# Designing a minibinder against ScpB

The target is the SMC-Scp complex subunit ScpB from Acidobacteriota.

Target sequence: MRESDQLGAVEAILFVSGAPVTVQQVVEALGGQVAPREALSLLERVQETYERASAGLRVERVAEGFRLVTRPLHAPFVRAFLKAQNLRKLSSAAVETLAIVAYKQPLTSAEVSAIRGTESAAVLKGLLEKKLLRIAGRKAVVGRPLLYATTKEFLVHFGLNTLEDLPSFRELEEVFREKVRQESLFKEVPPPGGSAPAAPAEGGPAGEPAPVPAEEEDHGS

Starting binder sequence: MSFFYRIVSPLFPHLSEEEKKKFAEFLEEEAKKYAEKNGIDYDDPEGQALLFPILSDIRRRLRR

The predicted pose of the binder on its target:
């Protein structure tokens, strides 16, 4: 099978696939005529071609595979078209629940509800139906309640390659604490407007002095 | 309360209310930057679905 035929086959596979295409799937689809390394090279070359030459489409790396998608620049037009077809959207409650599960999985419905402060069984059921969550097992406690976790479809839906593409709580909190520390070096200009106490609470642990003032950012607090 | 406040509040319960508000504002700023860069209408409900994309973007920058 000639290389140009292999590139065309990979492109066709990407076009007809409803899910990200893995290197192993390409190896199998090509009848084992290419090694995994060669299949990866074919996928990357098709990706490069679309990146360079296609106005409407690109190949993204997502859920440890490759998927043909529309370019973000055209999203308003694609959304308008799909909206006319009554395409479903995730509610803010669904995204909240997904965030909790993504970071704390596996966890039960009761644990999700406790974190949200609201009963979450209906939202979890909807996310299972949309295949953005899955049942990961049962917790070894009285009642053996179901455990929820994210899916490959969750990764695809949000354009993530793996869950490691998300920052840890520690990393995200460190980013926030650094921003707050930099702002406190400039001392807030009282009054910010209103009757609240002039000194907002300093973020992070203990009143650590920052050694070097950072360039002030516009932060409307 | 804003959407990002509802994300931050339960995941970071140890933060003060003022810190939670500032954190939510930070995330909203990141979402607006991401939407502008990608031609997405942030005021659309689809803009709230940017949570995971912006978290991924933050992670990539932290690795540098």

Every structure and binding outcome here is a computational prediction, not a measurement.

## Helix 2 and the loop that follows

Round 1 mutates the binder's glutamate 25 to arginine. Glu25, in helix 2, has no lasting contact with the target. Relative to the starting design, predicted affinity is neither raised nor lowered, so the mutation is dropped. Arg25 finds no steady partner either, though the binder's Phe26 now touches target Phe176. Reversing a charge probably matters little when nothing engages it.

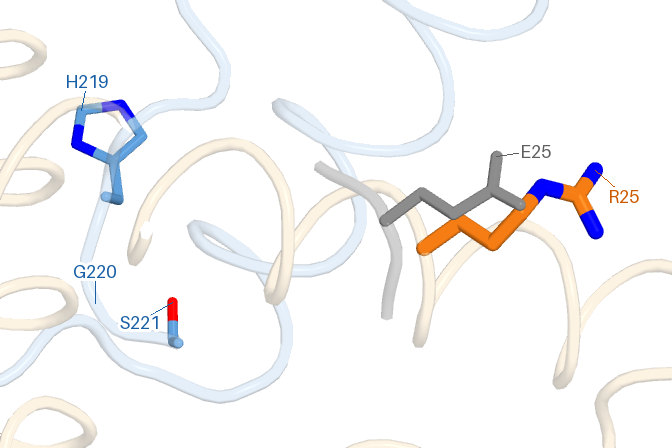
Glutamate 25 to arginine, with the old side chain in gray, the new one in orange and target His219, Gly220 and Ser221 in blue. Only one of the repeated predictions is pictured each time, with dashes for its possible hydrogen bonds; the text goes by what most predictions agree on, which may be fewer bonds.

Round 2 changes glutamate 46 to glycine, in the loop before helix 3, where Glu46 forms a salt bridge with target Lys89. The predicted effect is to strengthen binding, and this becomes the best design so far. Gly46 makes no stable contact itself. Elsewhere, the binder's Gln48 reaches target Val95, and Phe26 gains the contact with target Phe176 that Glu19 loses. Glycine's flexibility may let helix 3 settle better, which could be worth more than an exposed salt bridge.

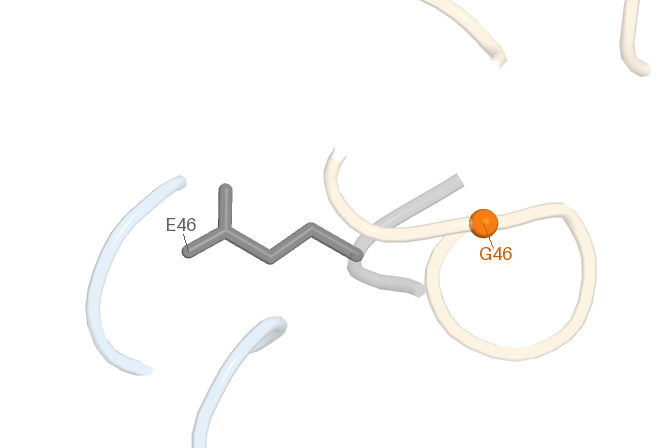
Glutamate 46 to glycine, with the old binder laid onto the new pose and no target residue near enough to draw.

## Helix 3 and its surroundings

Round 3 combines aspartate 44 to tyrosine with leucine 55 to tyrosine. In the binder's loop, Asp44 pairs with target Arg88, while Leu55 in helix 3 nestles against target Tyr103, Leu166, Pro167 and Leu172. The pair is expected to weaken binding greatly and is discarded. The binder can no longer be placed reliably on the target. Tyrosine may be too bulky for the space around Leu55, but the lost salt bridge could also be responsible.

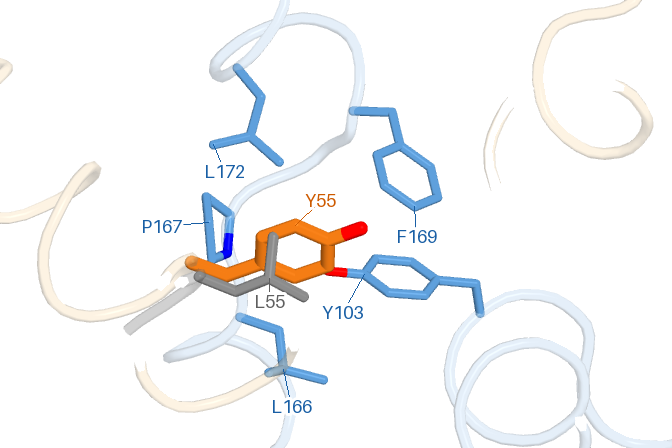
Leucine 55 to tyrosine, with target Tyr103, Leu166, Pro167, Phe169 and Leu172.

For round 4, consider leucine 62 to arginine. Near the end of helix 3, Leu62 rests against target Glu171 and Val175. Compared with the best design so far, predicted affinity is about level, and leucine stays. Arg62 keeps the Val175 contact and forms salt bridges with target Glu174 and Glu178, while the binder's Arg59 adds a hydrogen bond to the backbone of target Leu166. Exposed charge pairs may barely repay the cost of displacing water.

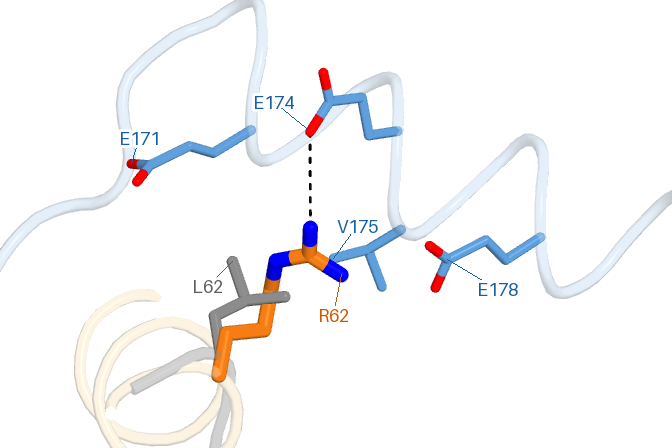
Leucine 62 to arginine, with the old binder laid onto the new pose, beside target Glu171, Glu174, Val175 and Glu178.

Round 5 takes asparagine 38 to histidine, in helix 2, where Asn38 has no regular partner on the target. Its computed effect is to leave binding as it is, and it is not kept. His38 also stays unengaged, which probably explains the indifference.

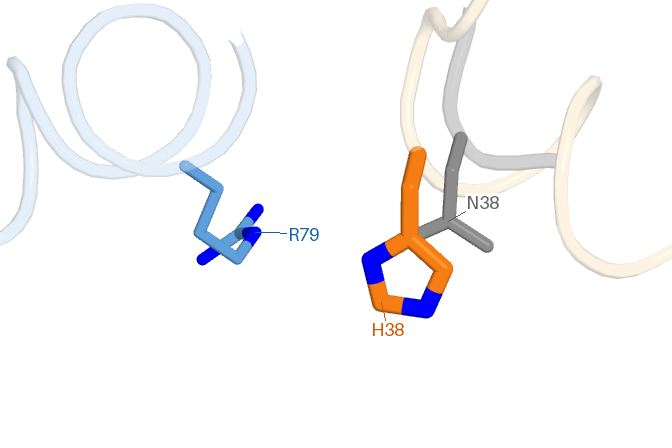
Asparagine 38 to histidine, with target Arg79.

Round 6 changes phenylalanine 52 to leucine. From helix 3, Phe52 reaches into a hydrophobic pocket formed by target Leu98, Ala99, Phe154, Phe158 and Leu166. The mutation is expected to weaken binding sharply, so phenylalanine remains. Leu52 no longer reaches Leu98. The binder's Phe3 and Gln48 also lose target Val95, and Leu55 loses target Leu166. Leucine is hydrophobic too, but it seems too small to fill this pocket and hold the neighbouring contacts in place.

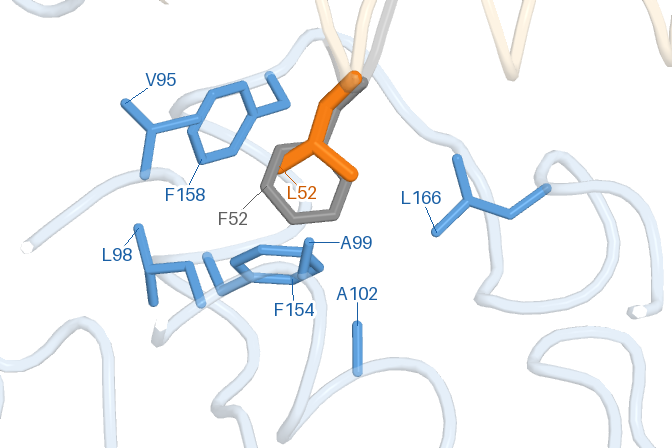
Phenylalanine 52 to leucine, with target Val95, Leu98, Ala99, Ala102, Phe154, Phe158 and Leu166.

In round 7, consider alanine 49 to glutamine together with arginine 59 to lysine, both in helix 3. Ala49 makes no consistent contact. Arg59 lies along target Asp165, Leu166 and Pro167, forms a salt bridge with Glu171 and hydrogen-bonds to the backbone of Glu164. Predicted affinity is raised, and both mutations join the best design so far.

The binder repositions: Gln49 hydrogen-bonds to the backbone of target Leu90, and the binder's Pro45 meets target Lys89. Lys59 keeps the packing and salt bridge but gives up the Glu164 bond. The new attachment to the target's Leu90 loop is a plausible cause, although neither mutation is tested alone.

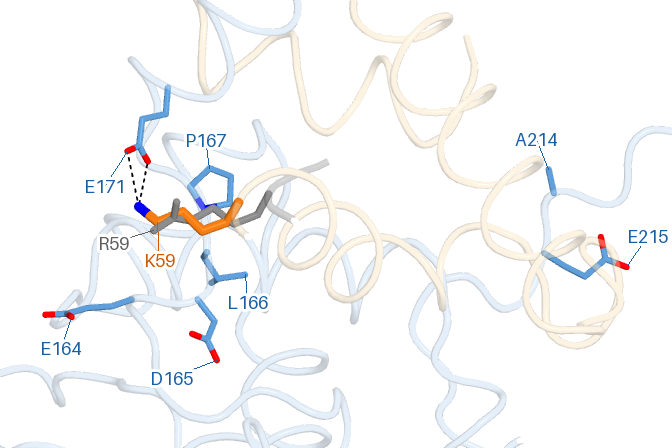
Arginine 59 to lysine, with target Glu164, Asp165, Leu166, Pro167 and Glu171 among the residues drawn.

## Around the target's Leu160 to Lys179 stretch

Round 8 mutates phenylalanine 26 to tyrosine. In helix 2, Phe26 leans on target Val175, Phe176 and Lys179. The modelled effect is to leave binding much as it is, and the mutation is set aside. Tyr26 retains Val175 and Lys179 but loses Phe176, and the binder's Arg6 now lies near the similarly charged target Arg116. The site appears open enough to accept a hydroxyl without rewarding it.

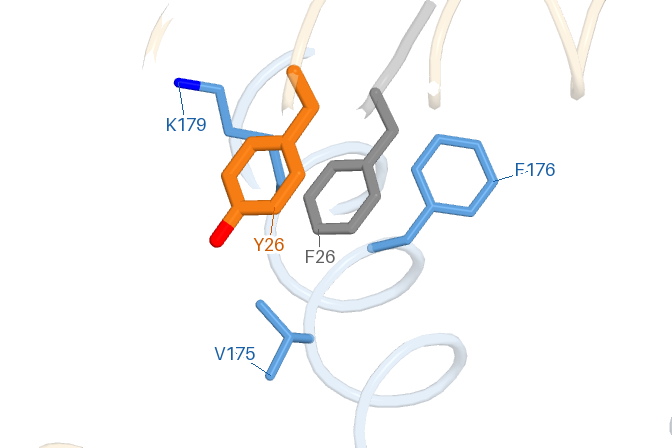
Phenylalanine 26 to tyrosine, with target Val175, Phe176 and Lys179.

Round 9 changes serine 56 to threonine in helix 3, where Ser56 only grazes target Leu160 and Asp165. This is expected to leave binding unchanged, so serine stays. Thr56 sits more firmly against Leu160, but an extra methyl group probably buries too little surface to matter.

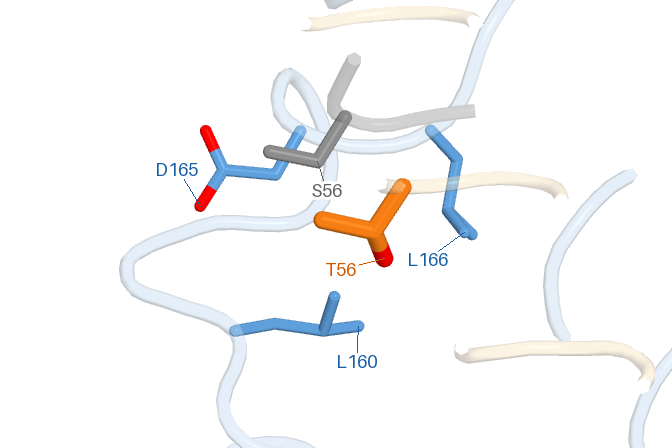
Serine 56 to threonine, with target Leu160, Asp165 and Leu166.

For round 10, consider leucine 11 to methionine. Leu11, in helix 1, touches target Phe169. Predicted affinity is neither raised nor lowered, and leucine is retained. Met11 extends to target Ala99 and Ile100 as well, while the binder's Arg6 again approaches target Arg116. Methionine's wider reach may be offset by the cost of ordering a flexible side chain.

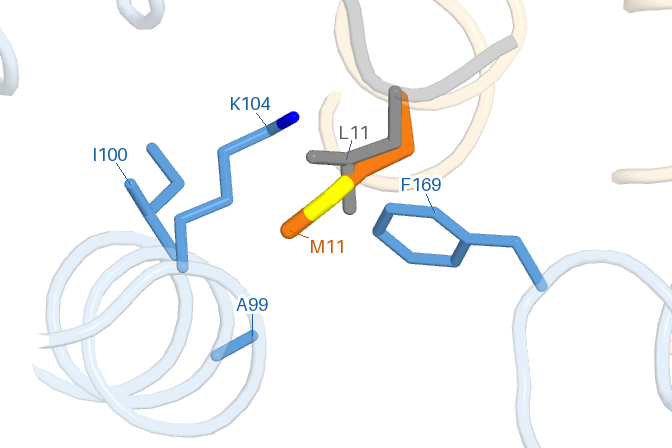
Leucine 11 to methionine, with target Ala99, Ile100, Lys104 and Phe169.

## The binder's helices and loops, from Leu90 to Phe176 on the target

Round 11 pairs phenylalanine 23 to leucine with glutamine 49 to alanine. Phe23 in helix 2 contacts target Leu172 and Phe176, and Gln49 bonds to the backbone of target Leu90. Their predicted effect is to weaken binding, and neither is kept. Leu23 holds only Phe176, and Ala49 just brushes target Leu87. The binder moves, separating its Phe26 from target Phe176 and its Pro45 from target Lys89. Both the smaller hydrophobic side chain and the missing hydrogen bond could contribute.

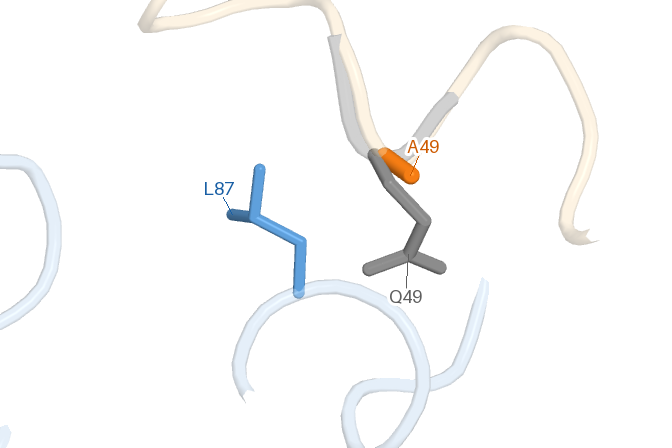
Glutamine 49 to alanine, with the old binder laid onto the new pose, beside target Leu87.

Round 12 takes glutamine 49 to glutamate, again altering the side chain that bonds to target Leu90. This is expected to leave binding as it is, and glutamine stays. Glu49 also hydrogen-bonds to the Leu90 backbone, suggesting that reach and bonding ability matter more here than charge.

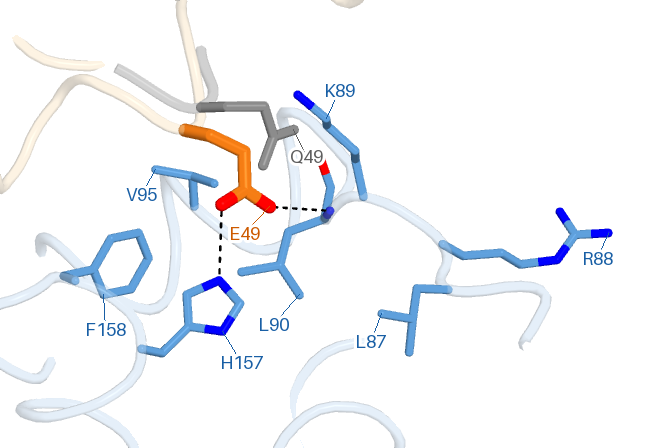
Glutamine 49 to glutamate, with the target's Leu87 to Leu90 segment, Val95, His157 and Phe158.

In round 13, consider leucine 15 to tyrosine. From the loop after helix 1, Leu15 skims target Glu173 and Arg177. Computed affinity is about equal to that of the best design so far, which stands. Tyr15 hydrogen-bonds to Glu173 and lies against both it and target Phe176. However, the binder's His14 loses its packing against Glu173, and Arg6 nears target Arg116, so gains and losses may cancel.

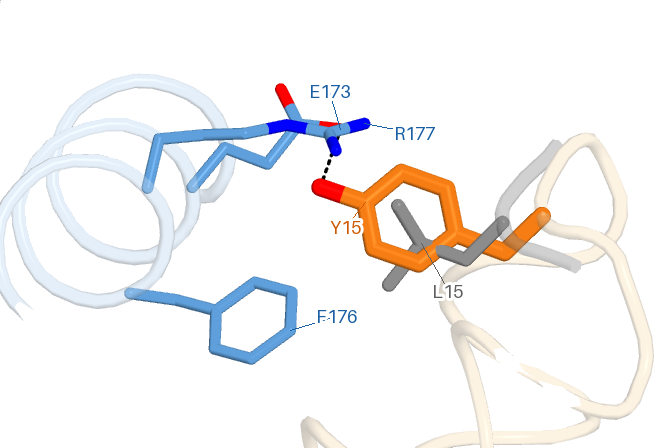
Leucine 15 to tyrosine, with target Glu173, Phe176 and Arg177.

Round 14 mutates glutamine 48 to tyrosine, early in helix 3, where Gln48 touches target Ser92. The predicted effect is to strengthen binding, making this the best design so far. Tyr48 hydrogen-bonds to the backbone of target Leu90 and spreads across Ser91, Ser92 and Val95. The binder's Phe52 now reaches Val95 too. Tyrosine probably suits this junction of loop and helix because its ring covers surface while its hydroxyl can engage exposed backbone.

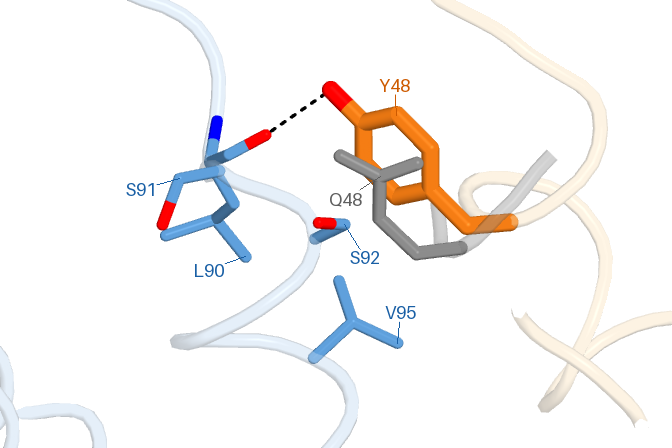
Glutamine 48 to tyrosine, with target Leu90, Ser91, Ser92 and Val95.

Round 15 changes phenylalanine 12 to tyrosine. Just after helix 1, Phe12 sits against target Phe169 and Leu172. The mutation is expected to weaken binding severely and is rejected. The binder is displaced, leaving Tyr12 only in glancing contact with Phe169. Its Leu11 gains target Ile100 and Tyr103, but Arg6 loses its bonds to target Ser92 and Glu96, and His14 no longer rests on target Glu173. Unlike the site around Phe26, this hydrophobic patch seems to lack room or a partner for a hydroxyl.

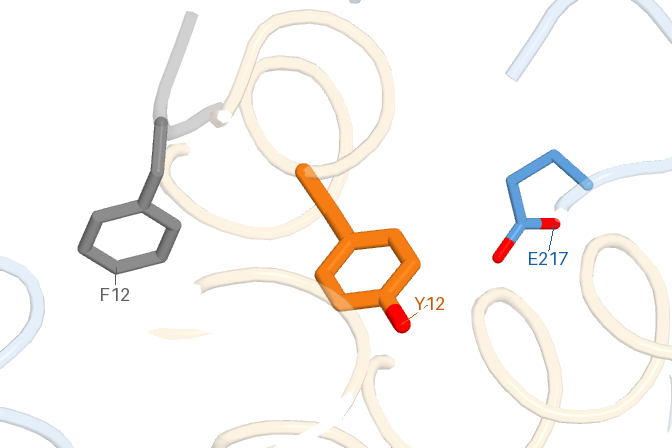
Phenylalanine 12 to tyrosine, with the old binder laid onto the new pose and target Glu217 drawn.

For round 16, consider glycine 39 to arginine. In the loop after helix 2, Gly39 makes only faint contact with target Pro76. Predicted affinity is neither raised nor lowered, and glycine stays. Residue 39 gains a backbone hydrogen bond with target Arg79, which is probably too peripheral to add much.

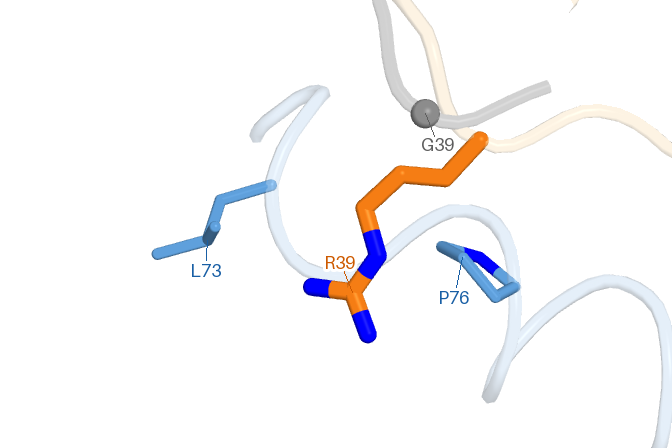
Glycine 39 to arginine, with target Leu73 and Pro76.

Round 17 changes isoleucine 7 to valine in helix 1, where Ile7 lies against target Glu96. The modelled effect is to leave binding as it is, and the mutation is not adopted. Val7 keeps that contact, so isoleucine's extra carbon appears dispensable.

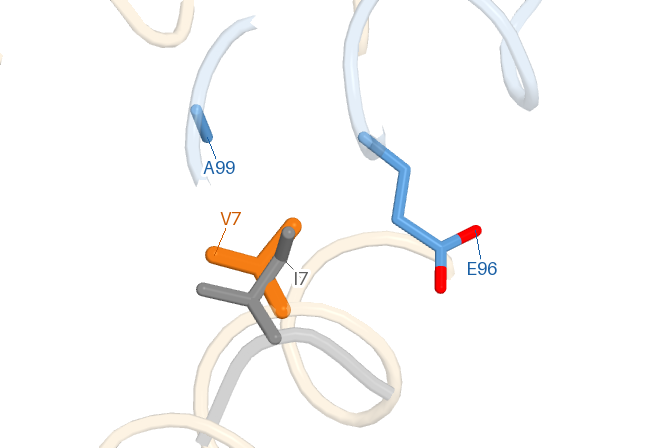
Isoleucine 7 to valine, with target Glu96 and Ala99.

## The whole interface

The best design overall comes from round 14 and carries glutamate 46 to glycine, glutamine 48 to tyrosine, alanine 49 to glutamine and arginine 59 to lysine. It is predicted to bind far better than the starting design, with a confidently modelled interface.

Final binder sequence: MSFFYRIVSPLFPHLSEEEKKKFAEFLEEEAKKYAEKNGIDYDDPGGYQLLFPILSDIKRRLRR

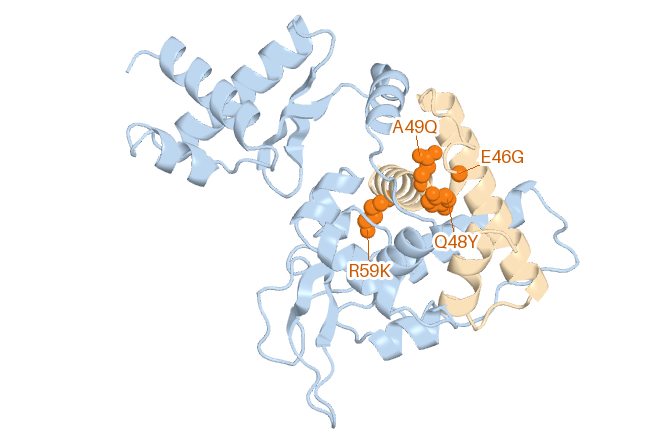
The final complex, with the target in pale blue, the binder in pale orange and side chains that differ from the start as orange spheres.

The predictions favor a closely fitted hydrophobic core: phenylalanine at binder position 52, in the target pocket lined by Leu98, Phe154 and Phe158, and phenylalanine at 12, against target Phe169 and Leu172. The binder's Phe23 and Leu55 also look worth preserving, although each is changed only alongside another mutation.

Near target Leu90, they favor glycine at binder position 46, tyrosine at 48 and a hydrogen-bonding glutamine or glutamate at 49. The favored design also pairs binder Arg6 with target Glu96, and binder Lys59 with target Glu171. The predictions argue against shrinking Phe52, adding a hydroxyl to Phe12 or introducing tyrosines at 44 and 55 together, and they show little reward for extra charges or contacts around the rim.